Mutations in a nanobody against the archaeal ribosomal protein eL31

The target is the large ribosomal subunit protein eL31 from an archaeon of the TACK group, possibly one domain of it, and the binder is a nanobody. Both chains are numbered sequentially as shown.

Target sequence: MEERLLVIPLKRAYYYTRWRRVEKAVKLLKEKVAKHMKAKEVKLSTAVNEALWSRGAQKPPRRLEVKAVKDEDGVVWVRLQSEETS

Starting nanobody sequence: QVQLVESGGGSVQAGGSLRLSCVASGDIRYIYAYGWFRQAPGKEREGVAALDLFDRRTYYADSVKGRFTVSLDNAKNTVYLQMNSLKPEDTALYYCAAALPSRGNPLRVSTYKYWGQGTQVTVSA

Folding the sequences together gives this model.
Amino acid sequence: MEERLLVIPLKRAYYYTRWRRVEKAVKLLKEKVAKHMKAKEVKLSTAVNEALWSRGAQKPPRRLEVKAVKDEDGVVWVRLQSEETS
Amino acid sequence: QVQLVESGGGSVQAGGSLRLSCVASGDIRYIYAYGWFRQAPGKEREGVAALDLFDRRTYYADSVKGRFTVSLDNAKNTVYLQMNSLKPEDTALYYCAAALPSRGNPLRVSTYKYWGQGTQVTVSA
Repeated sequence: MEERLLVIPLKRAYYYTRWRRVEKAVKLLKEKVAKHMKAKEVKLSTAVNEALWSRGAQKPPRRLEVKAVKDEDGVVWVRLQSEETS
Repeated sequence: QVQLVESGGGSVQAGGSLRLSCVASGDIRYIYAYGWFRQAPGKEREGVAALDLFDRRTYYADSVKGRFTVSLDNAKNTVYLQMNSLKPEDTALYYCAAALPSRGNPLRVSTYKYWGQGTQVTVSA
């Protein structure tokens, strides 16, 4: 297992039409994490998705603090740094 | 490096209830799921209930849906299986299991890396 604590900027999602911003933020988050971790695939926890959508489709967070864990198969599992396991 | 210790098994009459406990210790930072499995004599070990901590979802075998509930107490690192409306066919050795991050089915034995010793549940008619 390889773990990294990352702060991922998502401001570029705001270059898109406001109805697609969170959709683009999800894509941007996955792309940046995949690059940082050399991931084969990136999975976002339910808490990460909730954080991205928390203010509707038009107002994603401009950055997100995450913990990324890479498994033996090259899949990266992304949680919030603040995420409680339960 | 993860240790799982089950307790709470015993004998009960049909229609009764039991609550199983599983205390997890060691390096649990990378545990993404807990599961309960059972094995009756002469049968294969089967998944009963599971808690996926990544997706915050629970899974149940069809034979126990509506009767069994899995839960986690984070403060105590303890996984519970509440078993209600017990039937003689629920008689088995019950195991707690813990999984590392993987795509595996939460009710499949192969998904789980760490296992407890088991606790016996006996349900008499």

All structures and effects described here are computed by a prediction model, not measured, and may not reflect real binding.

Round 1 makes two neighbouring mutations in CDR3, P101E and S102K. In the starting design, P101 packs against M1 and W77 of the target, while S102 makes only slight contact with D71 and W77. The double mutant is expected to be a far weaker binder, and the starting design remains the baseline. The model no longer places either new side chain reliably, so no new contacts can be read. One plausible factor is that E101 puts a charge where an uncharged proline had rested on two largely hydrophobic residues, but the pair was not separated.

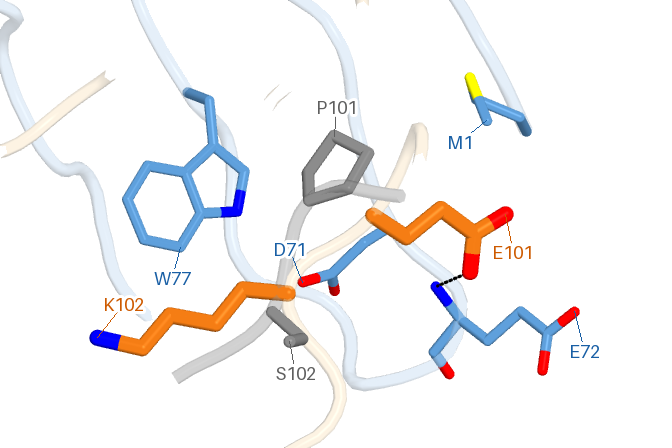
Close-up of P101E and S102K near target residues M1, D71, E72 and W77, with the old side chains gray, the new ones orange and the target's residues blue. These views use one predicted model apiece and draw its polar contacts as dashes; the text goes by what most predictions agree on, which may be fewer bonds.

Round 2 stays in CDR3 with L100P and P106R. L100 packs on the target's M1, and P106 has no steady contact with the target. Computed binding goes up, and the double mutant becomes the new baseline. P100 still packs on M1, and R106 makes a slight contact with W77. These contacts hardly differ from the old ones, so they do not explain the gain, nor do they show which mutation matters.

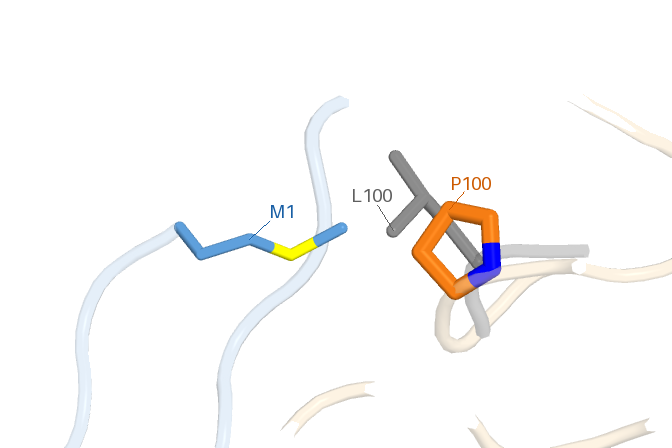
Close-up of L100P beside target residue M1.

Round 3 combines Y32D in CDR1 with R56P in CDR2. Y32 packs on W77 and R79 of the target; R56 packs on T46 and forms a salt bridge with E50. The variant scores far below the baseline, which is kept. Neither D32 nor P56 has a dependable predicted position. The mutations replace an aromatic ring with a small acid and remove the positive charge that faced E50, and either change could plausibly do harm.

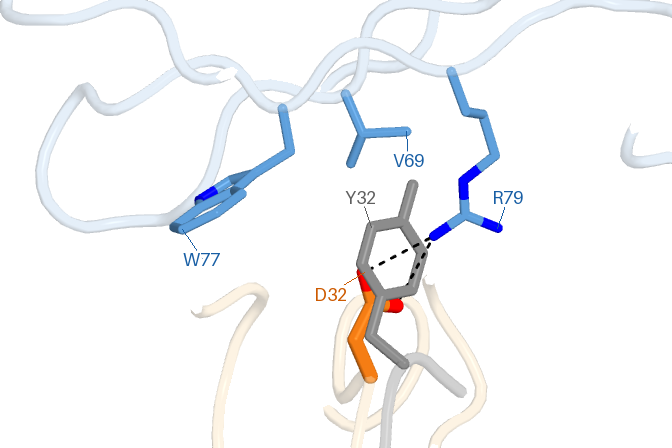
Close-up of Y32D with target residues V69, W77 and R79.

Round 4 makes a single mutation, Y32E, at the CDR1 position that packs on W77 and R79. Computed binding goes down sharply, and the baseline stands. The model finds no trustworthy placement for E32. Because nothing else changes, the predicted loss belongs to this mutation. A likely reason is that a charged side chain is a poor partner for the aromatic W77, even with the positive R79 nearby.

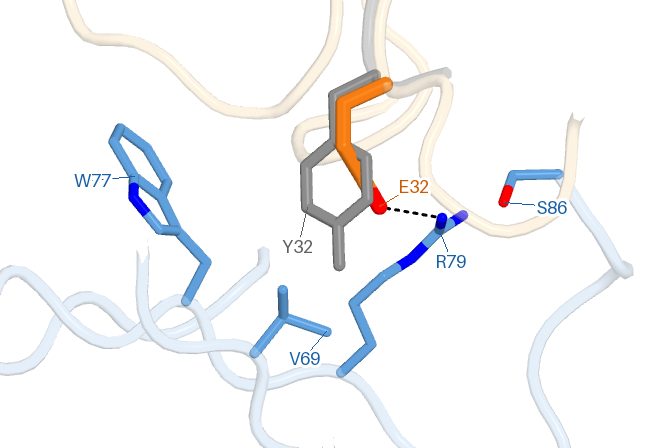
Close-up of Y32E with target residues V69, W77, R79 and S86.

Round 5 pairs Y32W in CDR1 with S102Y in CDR3. Y32 has the same packing on W77 and R79, and S102 lightly touches D71 and W77. This variant too is expected to be a much weaker binder, and the baseline does not change. The predicted interface is too uncertain to give contacts for W32 or Y102. Both new side chains are larger than the old ones, so crowding is possible, though the round cannot say at which position.

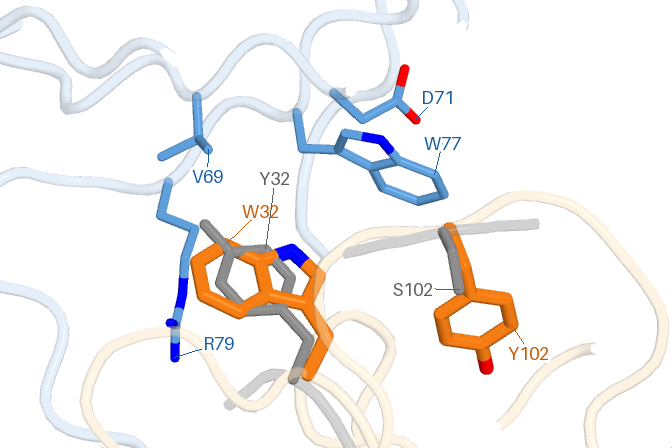
Close-up of Y32W and S102Y with target residues V69, D71, W77 and R79.

Round 6 joins Y32F in CDR1 to R56G in CDR2. Y32F removes only the hydroxyl from the ring resting on W77 and R79, whereas R56G removes the whole side chain that packs on T46 and pairs with E50. The result scores far below the baseline, which carries on unchanged. Again the model gives no reliable pose for either residue. The lost charge pairing with E50 may contribute, but the effect of F32 alone remains unknown.

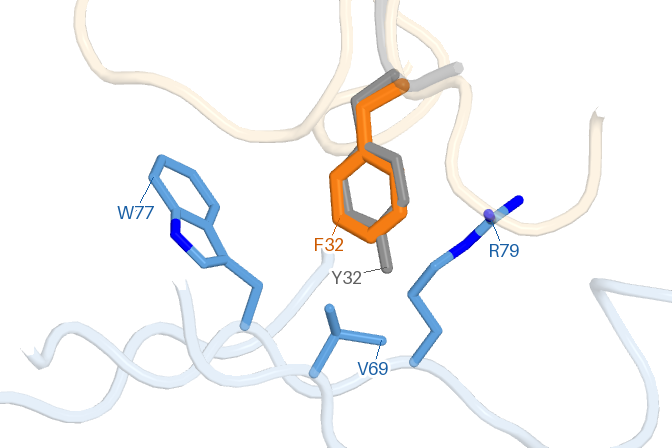
Close-up of Y32F with target residues V69, W77 and R79.

Round 7 tests Y30N alone, in CDR1. Y30 hydrogen-bonds to E3 of the target and packs on E3 and V69. With asparagine here, the design scores above the baseline and replaces it. N30 packs on M1 and hydrogen-bonds to both E3 and K67. Nearby, the backbone of R29 gains a hydrogen bond to K67 and P101 now packs on V69, while P100 loses its packing on M1. The gain probably reflects a small, neutral, polar side chain that can bond to an acidic and a basic residue at once.

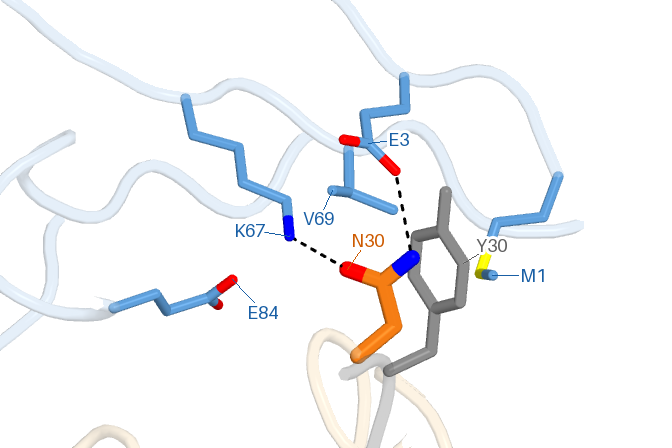
Close-up of Y30N with target residues M1, E3, K67, V69 and E84.

Round 8 brings together Y32I in CDR1 and D55E in CDR2. Y32 packs on W77 and R79, and D55 hydrogen-bonds to T46 through its backbone. Computed binding rises, and this double mutant becomes the baseline. I32 packs on W77 but no longer on R79, the backbone of I31 gains a hydrogen bond to R79, and E55 keeps the backbone bond to T46. Isoleucine is hydrophobic, which plausibly suits W77, but the share owed to each mutation is not resolved.

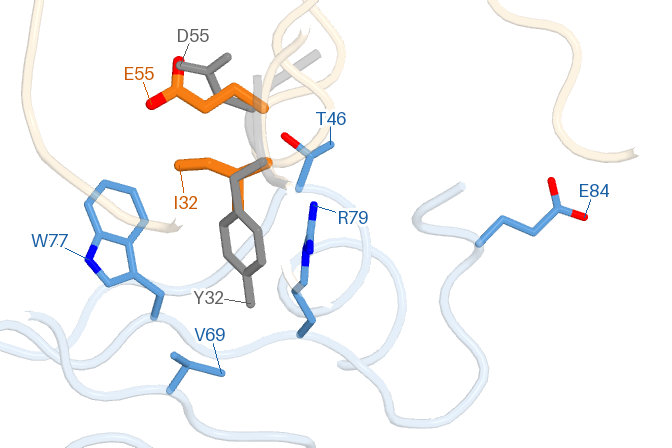
Close-up of Y32I and D55E with target residues T46, V69, W77, R79 and E84.

Round 9 tries R29F in CDR1 with E55D in CDR2, the latter restoring the original aspartate. R29 hydrogen-bonds to K67 through its backbone, and E55 does the same to T46. The pair is expected to be a weaker binder, so the baseline holds. F29 makes slight contacts with K67, R79 and T85 but loses the hydrogen bond to K67; D55 keeps its bond to T46. The missing bond at position 29 is a possible cause, though the change at position 55 may also count.

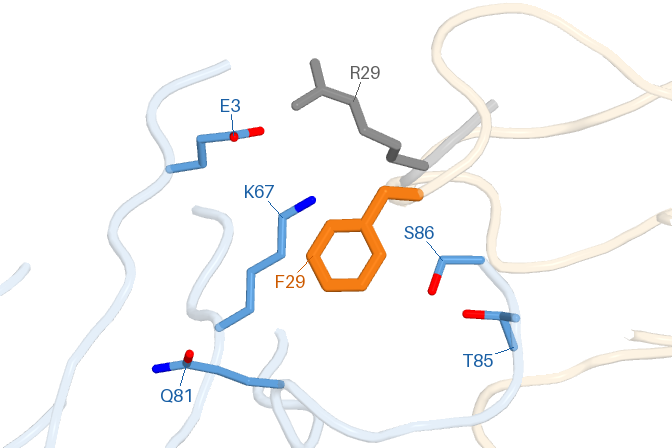
Close-up of R29F with target residues E3, K67, Q81, T85 and S86.

Round 10 makes two mutations in CDR2, L53F and R56T. L53 lies lightly against R79 and E83, while R56 packs on T46 and forms its salt bridge with E50. The variant scores below the baseline and is set aside. F53 now packs on S86, and T56 still packs on T46 but has no salt bridge. Threonine carries no charge to pair with E50, which probably outweighs the new contact, unless F53 is itself unfavorable.

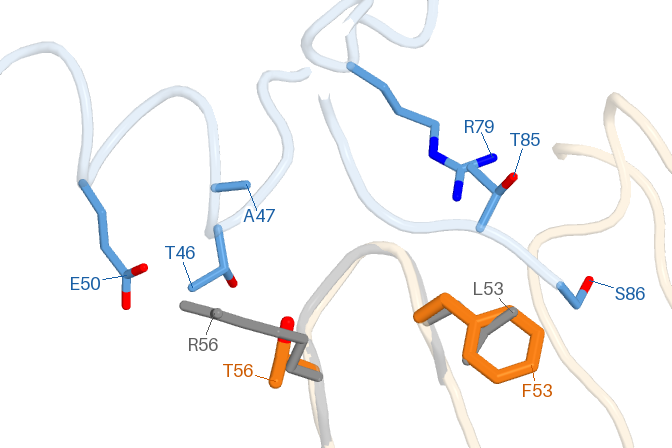
Close-up of L53F and R56T with target residues T46, A47, E50, R79, T85 and S86.

Round 11 combines I32L in CDR1 with F54M in CDR2. I32 packs on W77. F54 packs on K43, L44, S45, W77, V78 and R79, and its backbone hydrogen-bonds to that of T46. Computed binding goes down, and the baseline is retained. L32 touches both W77 and R79, but M54 keeps only S45, W77 and R79 along with the backbone bond, and I31 loses its bond to R79. The likeliest reason is that methionine, lacking an aromatic ring, fills this broad contact less well.

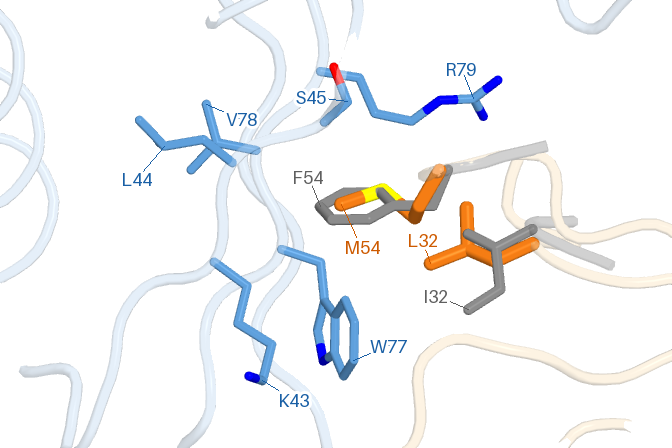
Close-up of I32L and F54M with target residues K43, L44, S45, W77, V78 and R79.

Round 12 changes one CDR3 residue, P101G. P101 packs on M1, V69 and W77. Without the proline, the design is expected to bind far more weakly, and the baseline stays. No contacts can be assigned to G101 with confidence. Glycine has no side chain to cover those three residues, and it also makes the loop more flexible; either may explain the predicted loss.

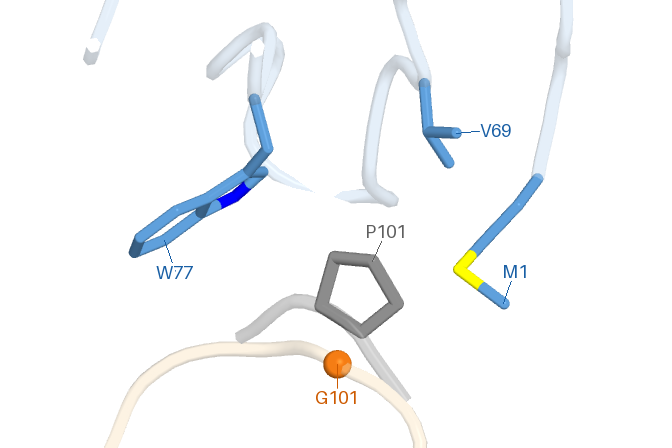
Close-up of P101G with target residues M1, V69 and W77.

Round 13 puts I32Y, a return to the original tyrosine in CDR1, together with R56T in CDR2. I32 packs on W77; R56 packs on T46 and pairs with E50. The double mutant scores below the baseline, which remains in place. Y32 regains packing on both W77 and R79, but the backbone bond from I31 to R79 disappears, and T56 is left with a slight contact to T46 and no salt bridge. The loss of charge pairing is a reasonable suspect, with the tyrosine's share unclear.

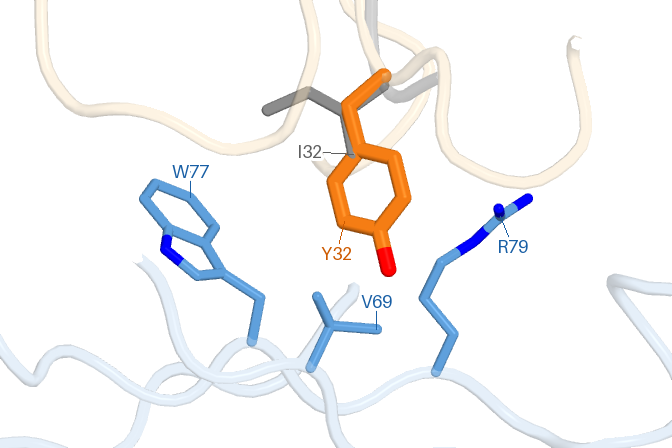
Close-up of I32Y with target residues V69, W77 and R79.

Round 14 places L53Y and E55V in CDR2. L53 has slight contact with R79 and E83, and E55 holds T46 through its backbone. The outcome is a drop in computed binding, and the baseline is kept. Y53 lightly touches E83 and S86, and V55 retains the bond to T46. In CDR1, the backbone bond to R79 passes from I31 to R29. One bond replaces another, so the contacts offer no clear reason for the decline.

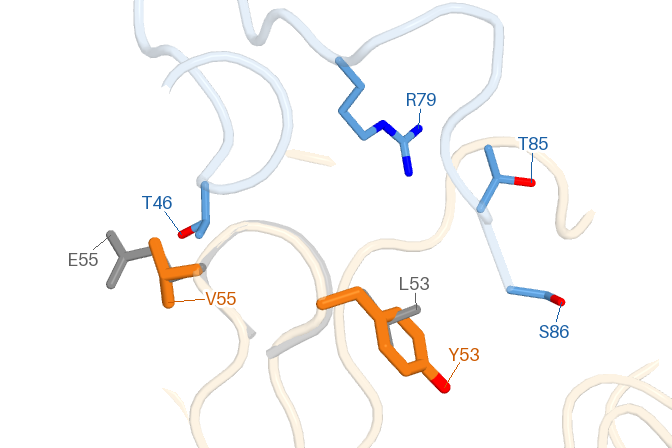
Close-up of L53Y and E55V with target residues T46, R79, T85 and S86.

Round 15 pairs I31W in CDR1 with E55S in CDR2. Both old residues reach the target through backbone hydrogen bonds, I31 to R79 and E55 to T46. Predicted binding is essentially level with the baseline, which is not replaced. W31 and S55 keep the same two bonds. Since neither bond relies on a side chain, it makes sense that these swaps change little.

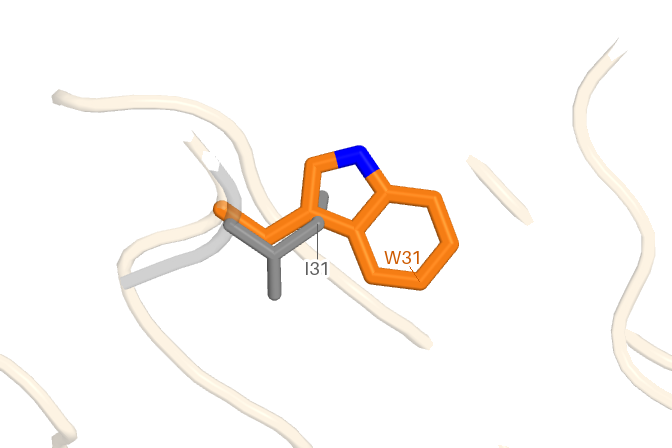
Close-up of I31W, where no target residue is close enough to be drawn.

Round 16 joins I28F in CDR1 to S102P in CDR3. I28 packs on S86, and S102 makes slight contact with D71 and W77. The variant scores far below the baseline, which is again retained. The predicted arrangement is too unsure to give contacts for F28 or P102. The old contacts are modest and do not account for so large a loss, nor can it be assigned to one mutation.

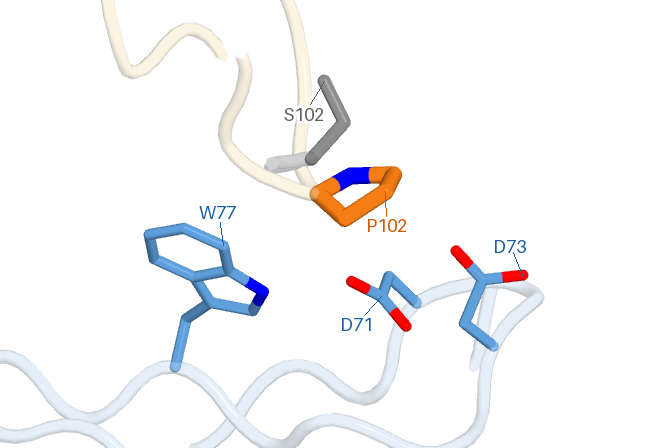
Close-up of S102P, laid onto the earlier design's pose, with target residues D71, D73 and W77.

The best design overall is the baseline set in round 8, which carries Y30N, Y32I, D55E, L100P and P106R. It is predicted to be a far stronger binder than the starting design, and its modelled interface is confident.

Final nanobody sequence: QVQLVESGGGSVQAGGSLRLSCVASGDIRNIIAYGWFRQAPGKEREGVAALDLFERRTYYADSVKGRFTVSLDNAKNTVYLQMNSLKPEDTALYYCAAAPPSRGNRLRVSTYKYWGQGTQVTVSA

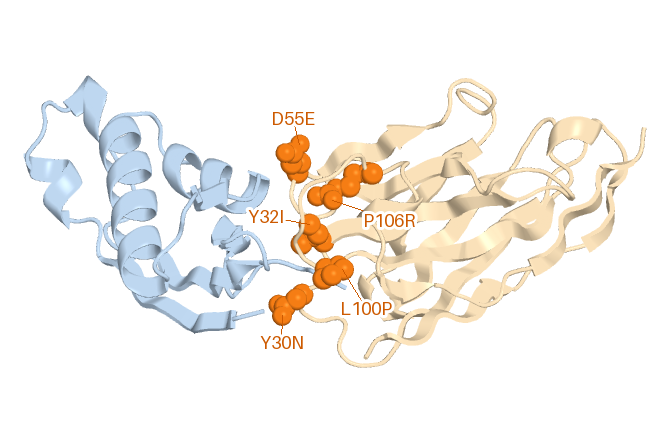
The whole final complex, with the target in pale blue, the binder in pale orange and the side chains that differ from the start as orange spheres.

For this target, the predictions favor a hydrophobic center around W77, framed by polar and charged contacts. Position 101 wants proline, which packs on M1, V69 and W77; glycine alone is predicted to be very costly, and glutamate fared as badly alongside S102K. Position 54 appears to want phenylalanine, though methionine was tried only together with I32L. At position 32, isoleucine is in the best design and an acid is best avoided, as Y32E shows by itself. Leucine, phenylalanine, tryptophan and a return to tyrosine also came with losses, but always beside another mutation.

Around this center, position 30 favors a small polar side chain, with N30 bonding to E3 and K67. Position 56 seems to need arginine for E50: proline, glycine and threonine all accompanied losses, though never alone. R103 forms a salt bridge with E41 in the final model and was never varied, so keeping it is a cautious choice rather than a tested one.

Position 55 holds T46 through its backbone with every residue tried, so its side chain may matter less. Position 102 calls for care, since lysine, tyrosine and proline all appeared in variants with large predicted losses, each paired with another change. Larger aromatic residues at position 53 brought no predicted benefit in either pairing. Overall, the predictions favor keeping the packing on W77 and the charge pairing with E50, and keeping acids away from the hydrophobic center.